The target is a ferrous iron transporter FeoA-like domain-containing protein from unclassified Bacillota.

Target sequence: MEKRRMGLDALRPGEYGVLREILMPGEAKARMEELGLLPETELSCLYRAPHASPAAYAVGGAVFALRKKDAAQIVVEAVR

Starting nanobody, numbered sequentially along the chain: QVQLVESGGGSVQPGESLRLSCQASGRSVSDMVMAWYRQAPGKQRELVARIFEGGNTYYGDSAWGRFTISRDNTRNTVYLQMTSLNVEDTAVYYCNGITVEYTDELHITQYWGRGTQVTVSS

Folding the sequences together gives this model.
Amino acid sequence: MEKRRMGLDALRPGEYGVLREILMPGEAKARMEELGLLPETELSCLYRAPHASPAAYAVGGAVFALRKKDAAQIVVEAVR
Amino acid sequence: QVQLVESGGGSVQPGESLRLSCQASGRSVSDMVMAWYRQAPGKQRELVARIFEGGNTYYGDSAWGRFTISRDNTRNTVYLQMTSLNVEDTAVYYCNGITVEYTDELHITQYWGRGTQVTVSS
């Protein structure tokens, strides 16, 4: 199965992705990096509220919530 | 109040196996996203394995093919079966639980056990 790229907002609970790129500008990107959202890190979707916003994610030992519009700007490659 | 208590750590020789247990109280393990993390001296804490409420699992690169996470809802316990251990697996292993609740806003709560030491030495 070929690897596919998508916005983090498309990752469903129980699925995993590898972070490839953060499309957010400047300070927003820096804040995501402080959470541990760095290229090549694996992350999980823990929960999605109705309409996929907000959603909860885990990376390393950190957990956080993002709204769909923010998660959509984080490019991940889905893995199983 | 959710509490997580690890057990089963100890000293073993390379190639041997261990099973770690994490007994939860205050909430069912089936209602949390459960995980095992580890931290070796001088290294950052890393994900070993995760099991979601629905039973789907994920393994970090260091654990792939050698370790198995499982849970027993009747004992309210999550296990980490470790096989083919080597010296690089020496670390404190931590049980982790995450609850996510959504009402007006998203509430994420994280629980950690005290850790159990695994030492692999020849």

All structures and effects on binding described here are computed, and none has been tested experimentally.

The first round makes Q110L in the binder's CDR3, and the predicted hold on the target loosens. Q110 hydrogen bonds to the backbone of target G61 and rests against target V63. Leucine cannot form that bond, which may explain the loss, but the variant cannot be placed reliably on the target, so its contacts are unknown.

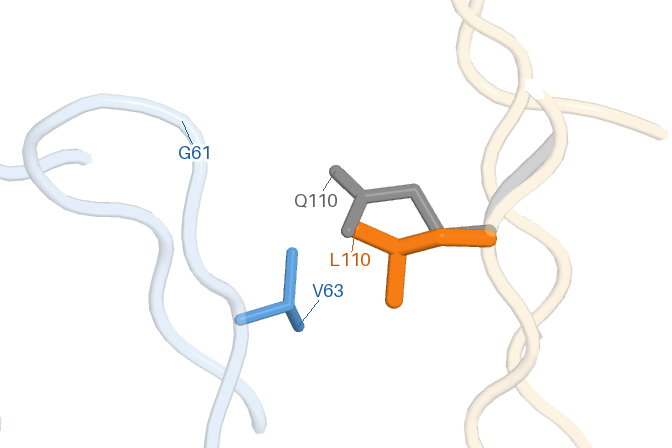
Q110L near target G61 and V63, with the old side chain in gray, the new one in orange and target residues in blue. Each close-up shows one of several predicted models, with close polar atoms joined by dashes; the discussion ignores those that don't recur across predictions.

Binding with T57L, in CDR2, is predicted to hold steady. T57 has no consistent contact with the target, while L57 makes a backbone hydrogen bond to target R80. That bond does not require a leucine side chain and brings no evident benefit, so the starting design remains the running best.

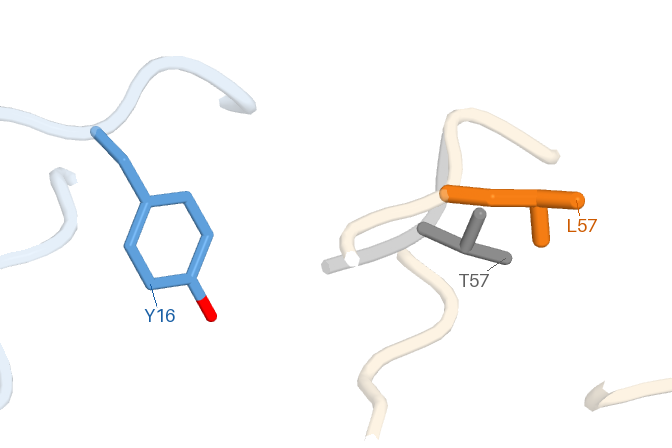
T57L shown with target Y16.

For V100F in CDR3, the variant is predicted to bind tighter than the running best. Valine lies against target Y47 and A56, and phenylalanine keeps both while reaching target L46. Binder R50 also meets L46, binder I98 leaves it, and binder D61 moves away from the like charge of target E42. The larger ring probably fills this hydrophobic patch more completely, and F100 is carried forward.

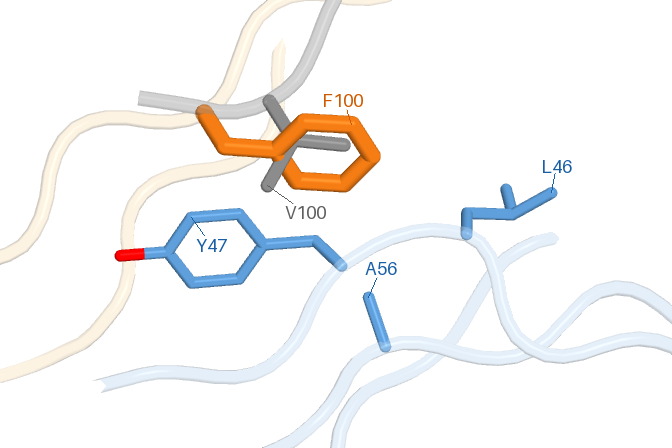
V100F with target L46, Y47 and A56.

The binder with E53L, in CDR2, should bind more avidly than the running best, according to the prediction. The glutamate has no stable contact and the leucine only grazes target Y47, while binder I108 gains packing against target F64 and A65. An uncharged side chain may sit more comfortably beside the hydrophobic patch, though so light a contact explains little. L53 joins F100 in the running best.

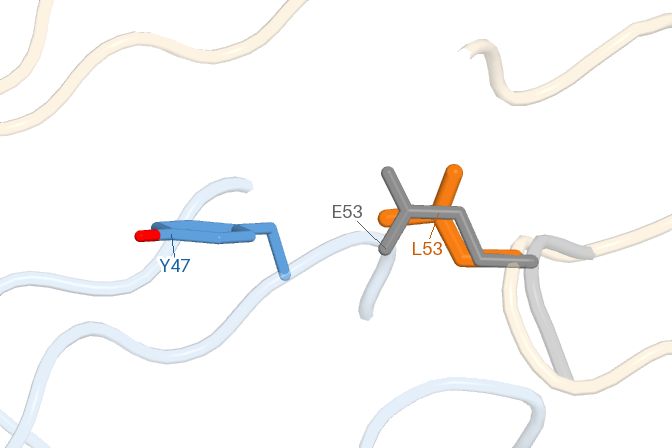
E53L beside target Y47.

With F52W in CDR2, the modeled hold on the target loosens. F52 covers target G14, Y16 and L46. Tryptophan retains these, adds target P13 and hydrogen bonds to the backbone of target C45. The added contacts do not account for the decline, and F52 stays.

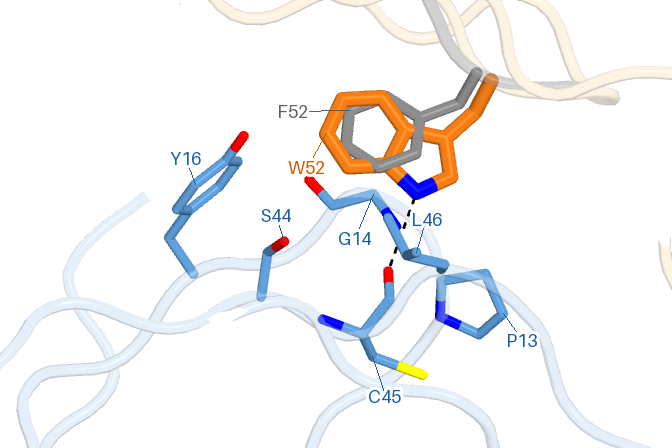
F52W among target P13, G14, Y16, S44, C45 and L46.

Binding with Y102W, in CDR3, is expected to stay level. Either ring lies against target A49, P50 and P54. Tyrosine appears to cover this small, proline-rich surface adequately already, and it is retained.

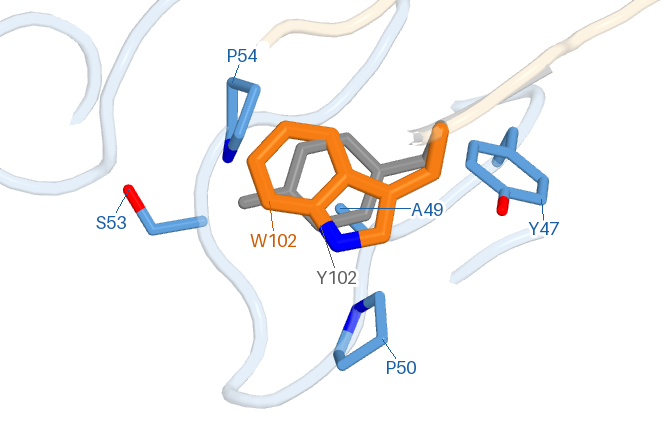
Y102W with target Y47, A49, P50, S53 and P54.

The F100W variant is predicted to bind far more weakly than the running best. Tryptophan keeps target Y47 but gives up the L46 and A56 contacts that phenylalanine makes. Binder Y102 also loses target P50, and new packing by binder I98 and L106 does not compensate. The double ring is probably too bulky to seat in the patch, so F100 remains.

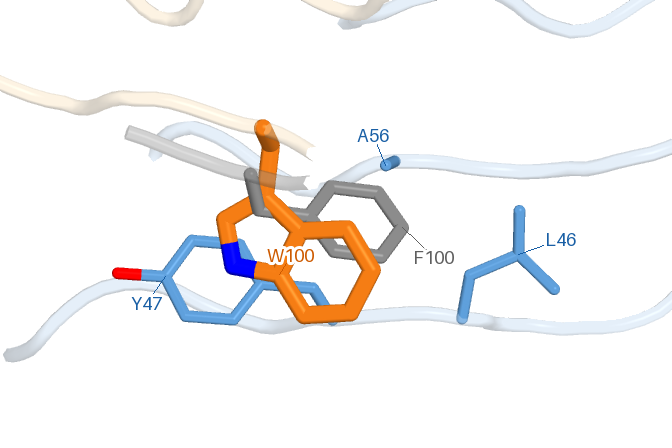
F100W with target L46, Y47 and A56.

The binder with I108V, in CDR3, is expected to bind about as avidly as the running best. Isoleucine spans target V63, F64 and A65, whereas the shorter valine reaches only V63. Binder L106 picks up target A55, perhaps offsetting the loss. The substitution is not adopted.

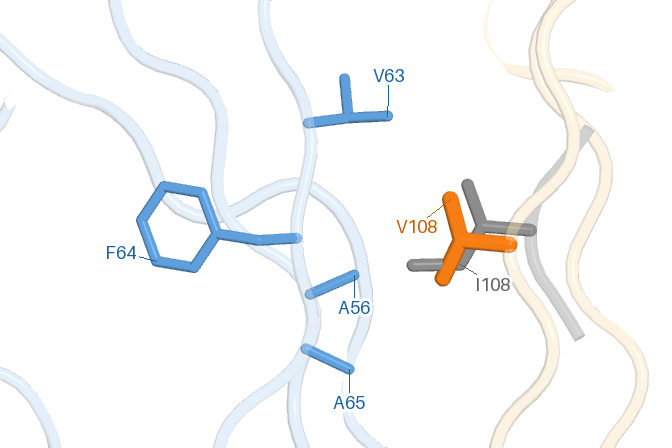
I108V with target A56, V63, F64 and A65.

With F100M, the binder's predicted hold on the target slackens. Methionine touches the same target residues as phenylalanine, L46, Y47 and A56, and binder I98 and Y102 even add contacts, so the contacts alone do not explain the result. Taken with valine and tryptophan, it suggests that the patch prefers a rigid, flat side chain of moderate size. F100 is kept.

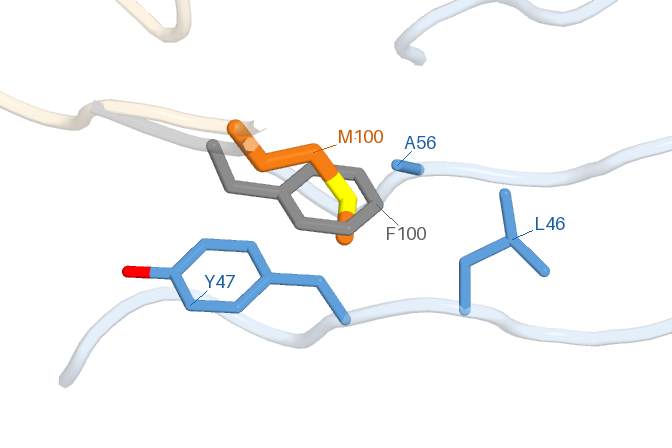
F100M with target L46, Y47 and A56.

Computed binding with Y58W, in CDR2, is essentially unchanged. Y58 lies against target Y16 and R80 and hydrogen bonds to target E42. Tryptophan loses R80 but preserves the other interactions, and binder F52 gains target S44. One neutral aromatic hydrogen bond donor seems to serve as well as the other, and Y58 stays.

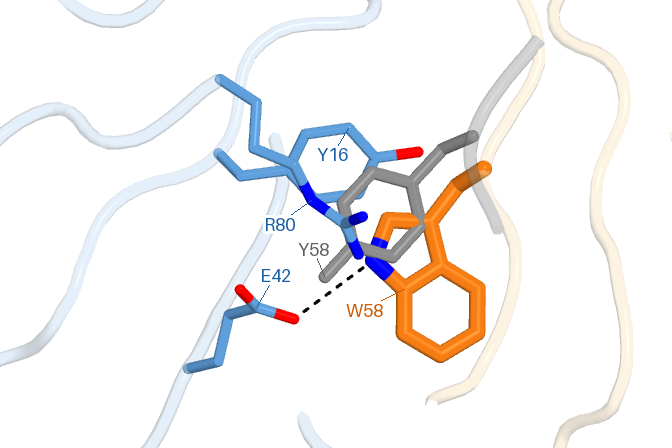
Y58W with target Y16, E42 and R80.

The Y59D variant and the running best are predicted to bind about the same. This CDR2 tyrosine makes a backbone hydrogen bond to target R80, while the aspartate has no lasting contact. The bond appears dispensable, and the new negative charge forms no salt bridge with the arginine. The running best is unchanged.

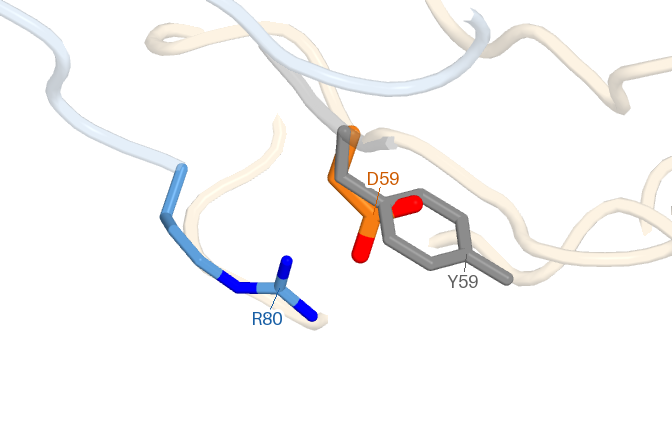
Y59D near target R80.

The binder with V33Y, in CDR1, is predicted to bind far less avidly than the running best. V33 only brushes target L46, and with tyrosine the model gives no dependable arrangement of the complex. A large ring may not fit so close to the central patch, although that remains an inference. V33 is retained.

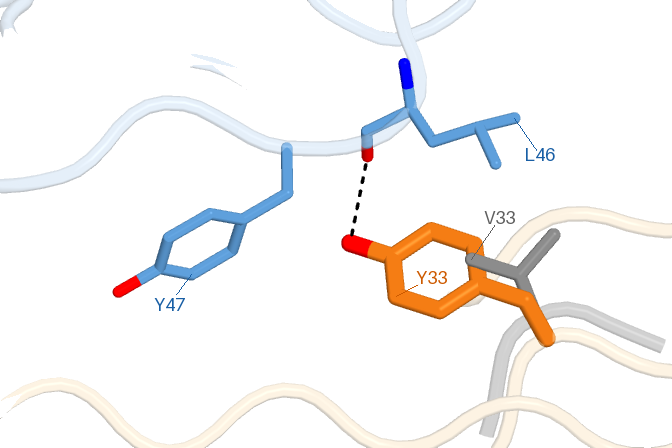
V33Y with target L46 and Y47.

With L53T, the computed hold on the target weakens. Threonine loses leucine's light contact with target Y47, and binder I108 comes away from target A65. Like the original glutamate, this polar side chain finds no steady partner, so L53 stays.

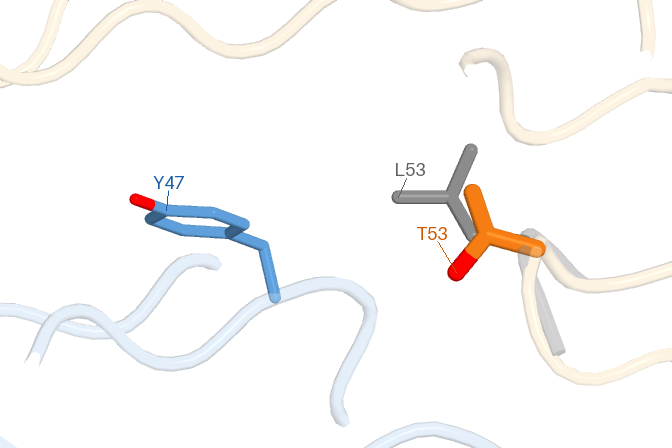
L53T beside target Y47.

Binding with I98N, in CDR3, is predicted to hold. Both side chains only skim target L46 and V63, which may be why a polar replacement is tolerated. Binder R50 gains a hydrogen bond to target S44 and binder L106 meets target A55, without a net benefit. I98 is kept.

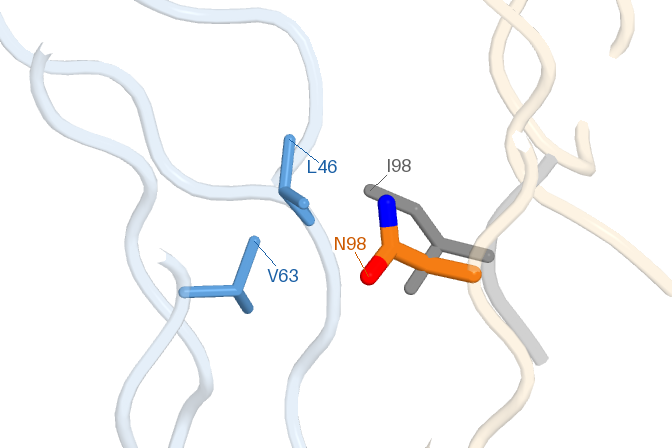
I98N with target L46 and V63.

Against the running best, the L53Y variant is modeled as the weaker binder. Tyrosine grazes target Y47 much as leucine does, but binder I108 again loses target A65. Leucine thus outperforms charged, small polar and aromatic alternatives, possibly through an indirect effect on how the binder sits, and it remains in place.

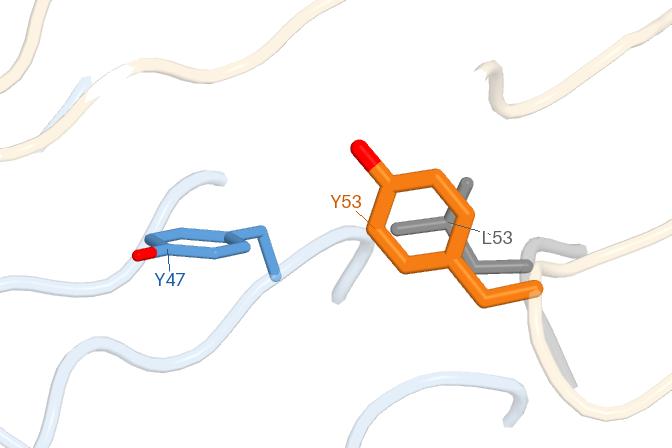
L53Y beside target Y47.

The binder with Y58R is expected to bind more avidly than the running best. Arginine keeps the packing against target Y16 and replaces the hydrogen bond to target E42 with a salt bridge. The contact with target R80 disappears, as does that between binder F52 and target Y16. Since neutral tryptophan made no difference here, charge pairing is the likely source of the gain. R58 is carried forward with L53 and F100.

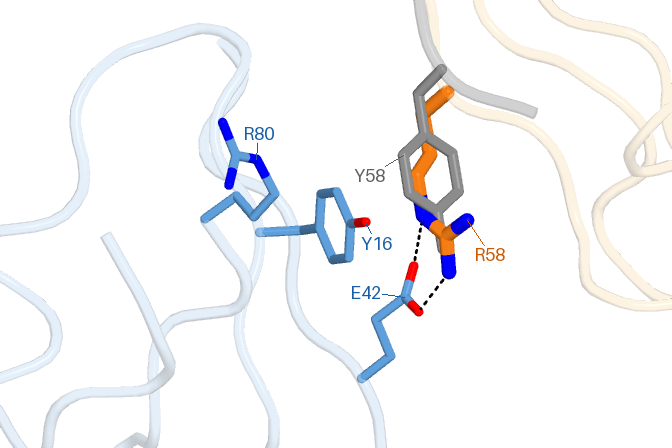
Y58R with target Y16, E42 and R80.

With F52Y, the predicted hold on the target is unchanged. Both rings lie against target G14 and L46. Binder R58 gains a hydrogen bond to target S44, while binder Y37 loses target G61 and binder I108 loses target A56. The site seems to accept an added hydroxyl more readily than tryptophan's extra ring, but F52 stays.

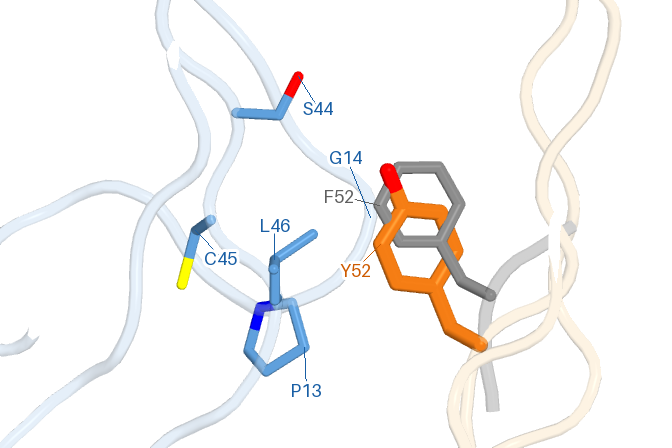
F52Y among target P13, G14, S44, C45 and L46.

Binding with I108V, now tested alongside R58, is again predicted to hold. Valine keeps target V63 and relinquishes target A56, F64 and A65, while binder L106 once more gains target A55. The extra reach of isoleucine appears inessential, but removing it offers no advantage, and I108 is retained.

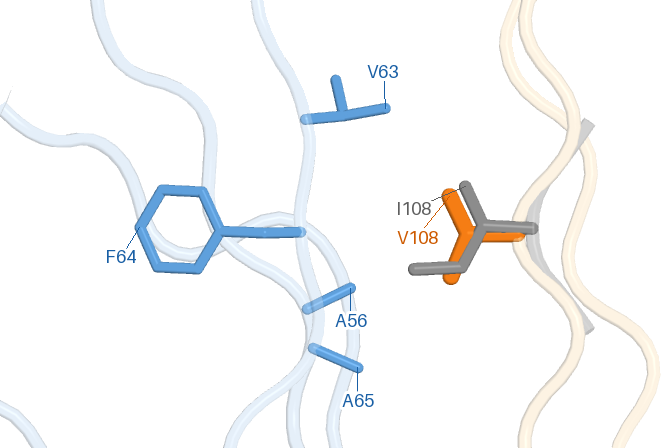
I108V in the R58 background, with target A56, V63, F64 and A65.

The best design overall carries E53L+Y58R+V100F. It is predicted to bind far better than the starting nanobody, with moderate confidence in the modeled interface.

Final sequence: QVQLVESGGGSVQPGESLRLSCQASGRSVSDMVMAWYRQAPGKQRELVARIFLGGNTRYGDSAWGRFTISRDNTRNTVYLQMTSLNVEDTAVYYCNGITFEYTDELHITQYWGRGTQVTVSS

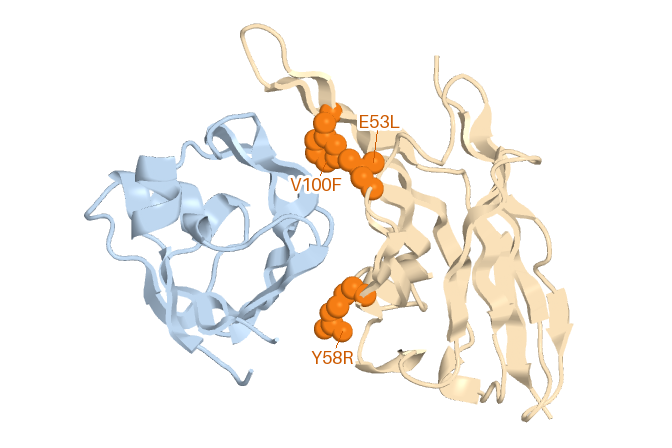
The final complex, with the target in pale blue, the binder in pale orange and side chains that differ from the start as orange spheres.

For this target, the predictions favor close hydrophobic packing on its strands, supported by a charge pair. Binder position 100 does best with phenylalanine against target L46, Y47 and A56, and position 58 with arginine, which pairs with target E42 while resting on target Y16. Leucine is preferred at binder position 53 despite little direct contact. Position 52 suits phenylalanine or tyrosine over target G14 and L46, and position 102 takes tyrosine or tryptophan on target A49, P50 and P54. Binder L106 and I108 extend the nonpolar contact, with valine tolerated at 108, and binder Q110 is worth keeping for its bond to the backbone of target G61.

The predictions disfavor extra bulk around target L46, namely tryptophan at binder position 52 or 100 and tyrosine at 33. They also argue against valine or methionine at 100, glutamate, threonine or tyrosine at 53, and leucine at 110. Binder positions 57, 59 and 98 tolerate the substitutions tried but gain nothing from them.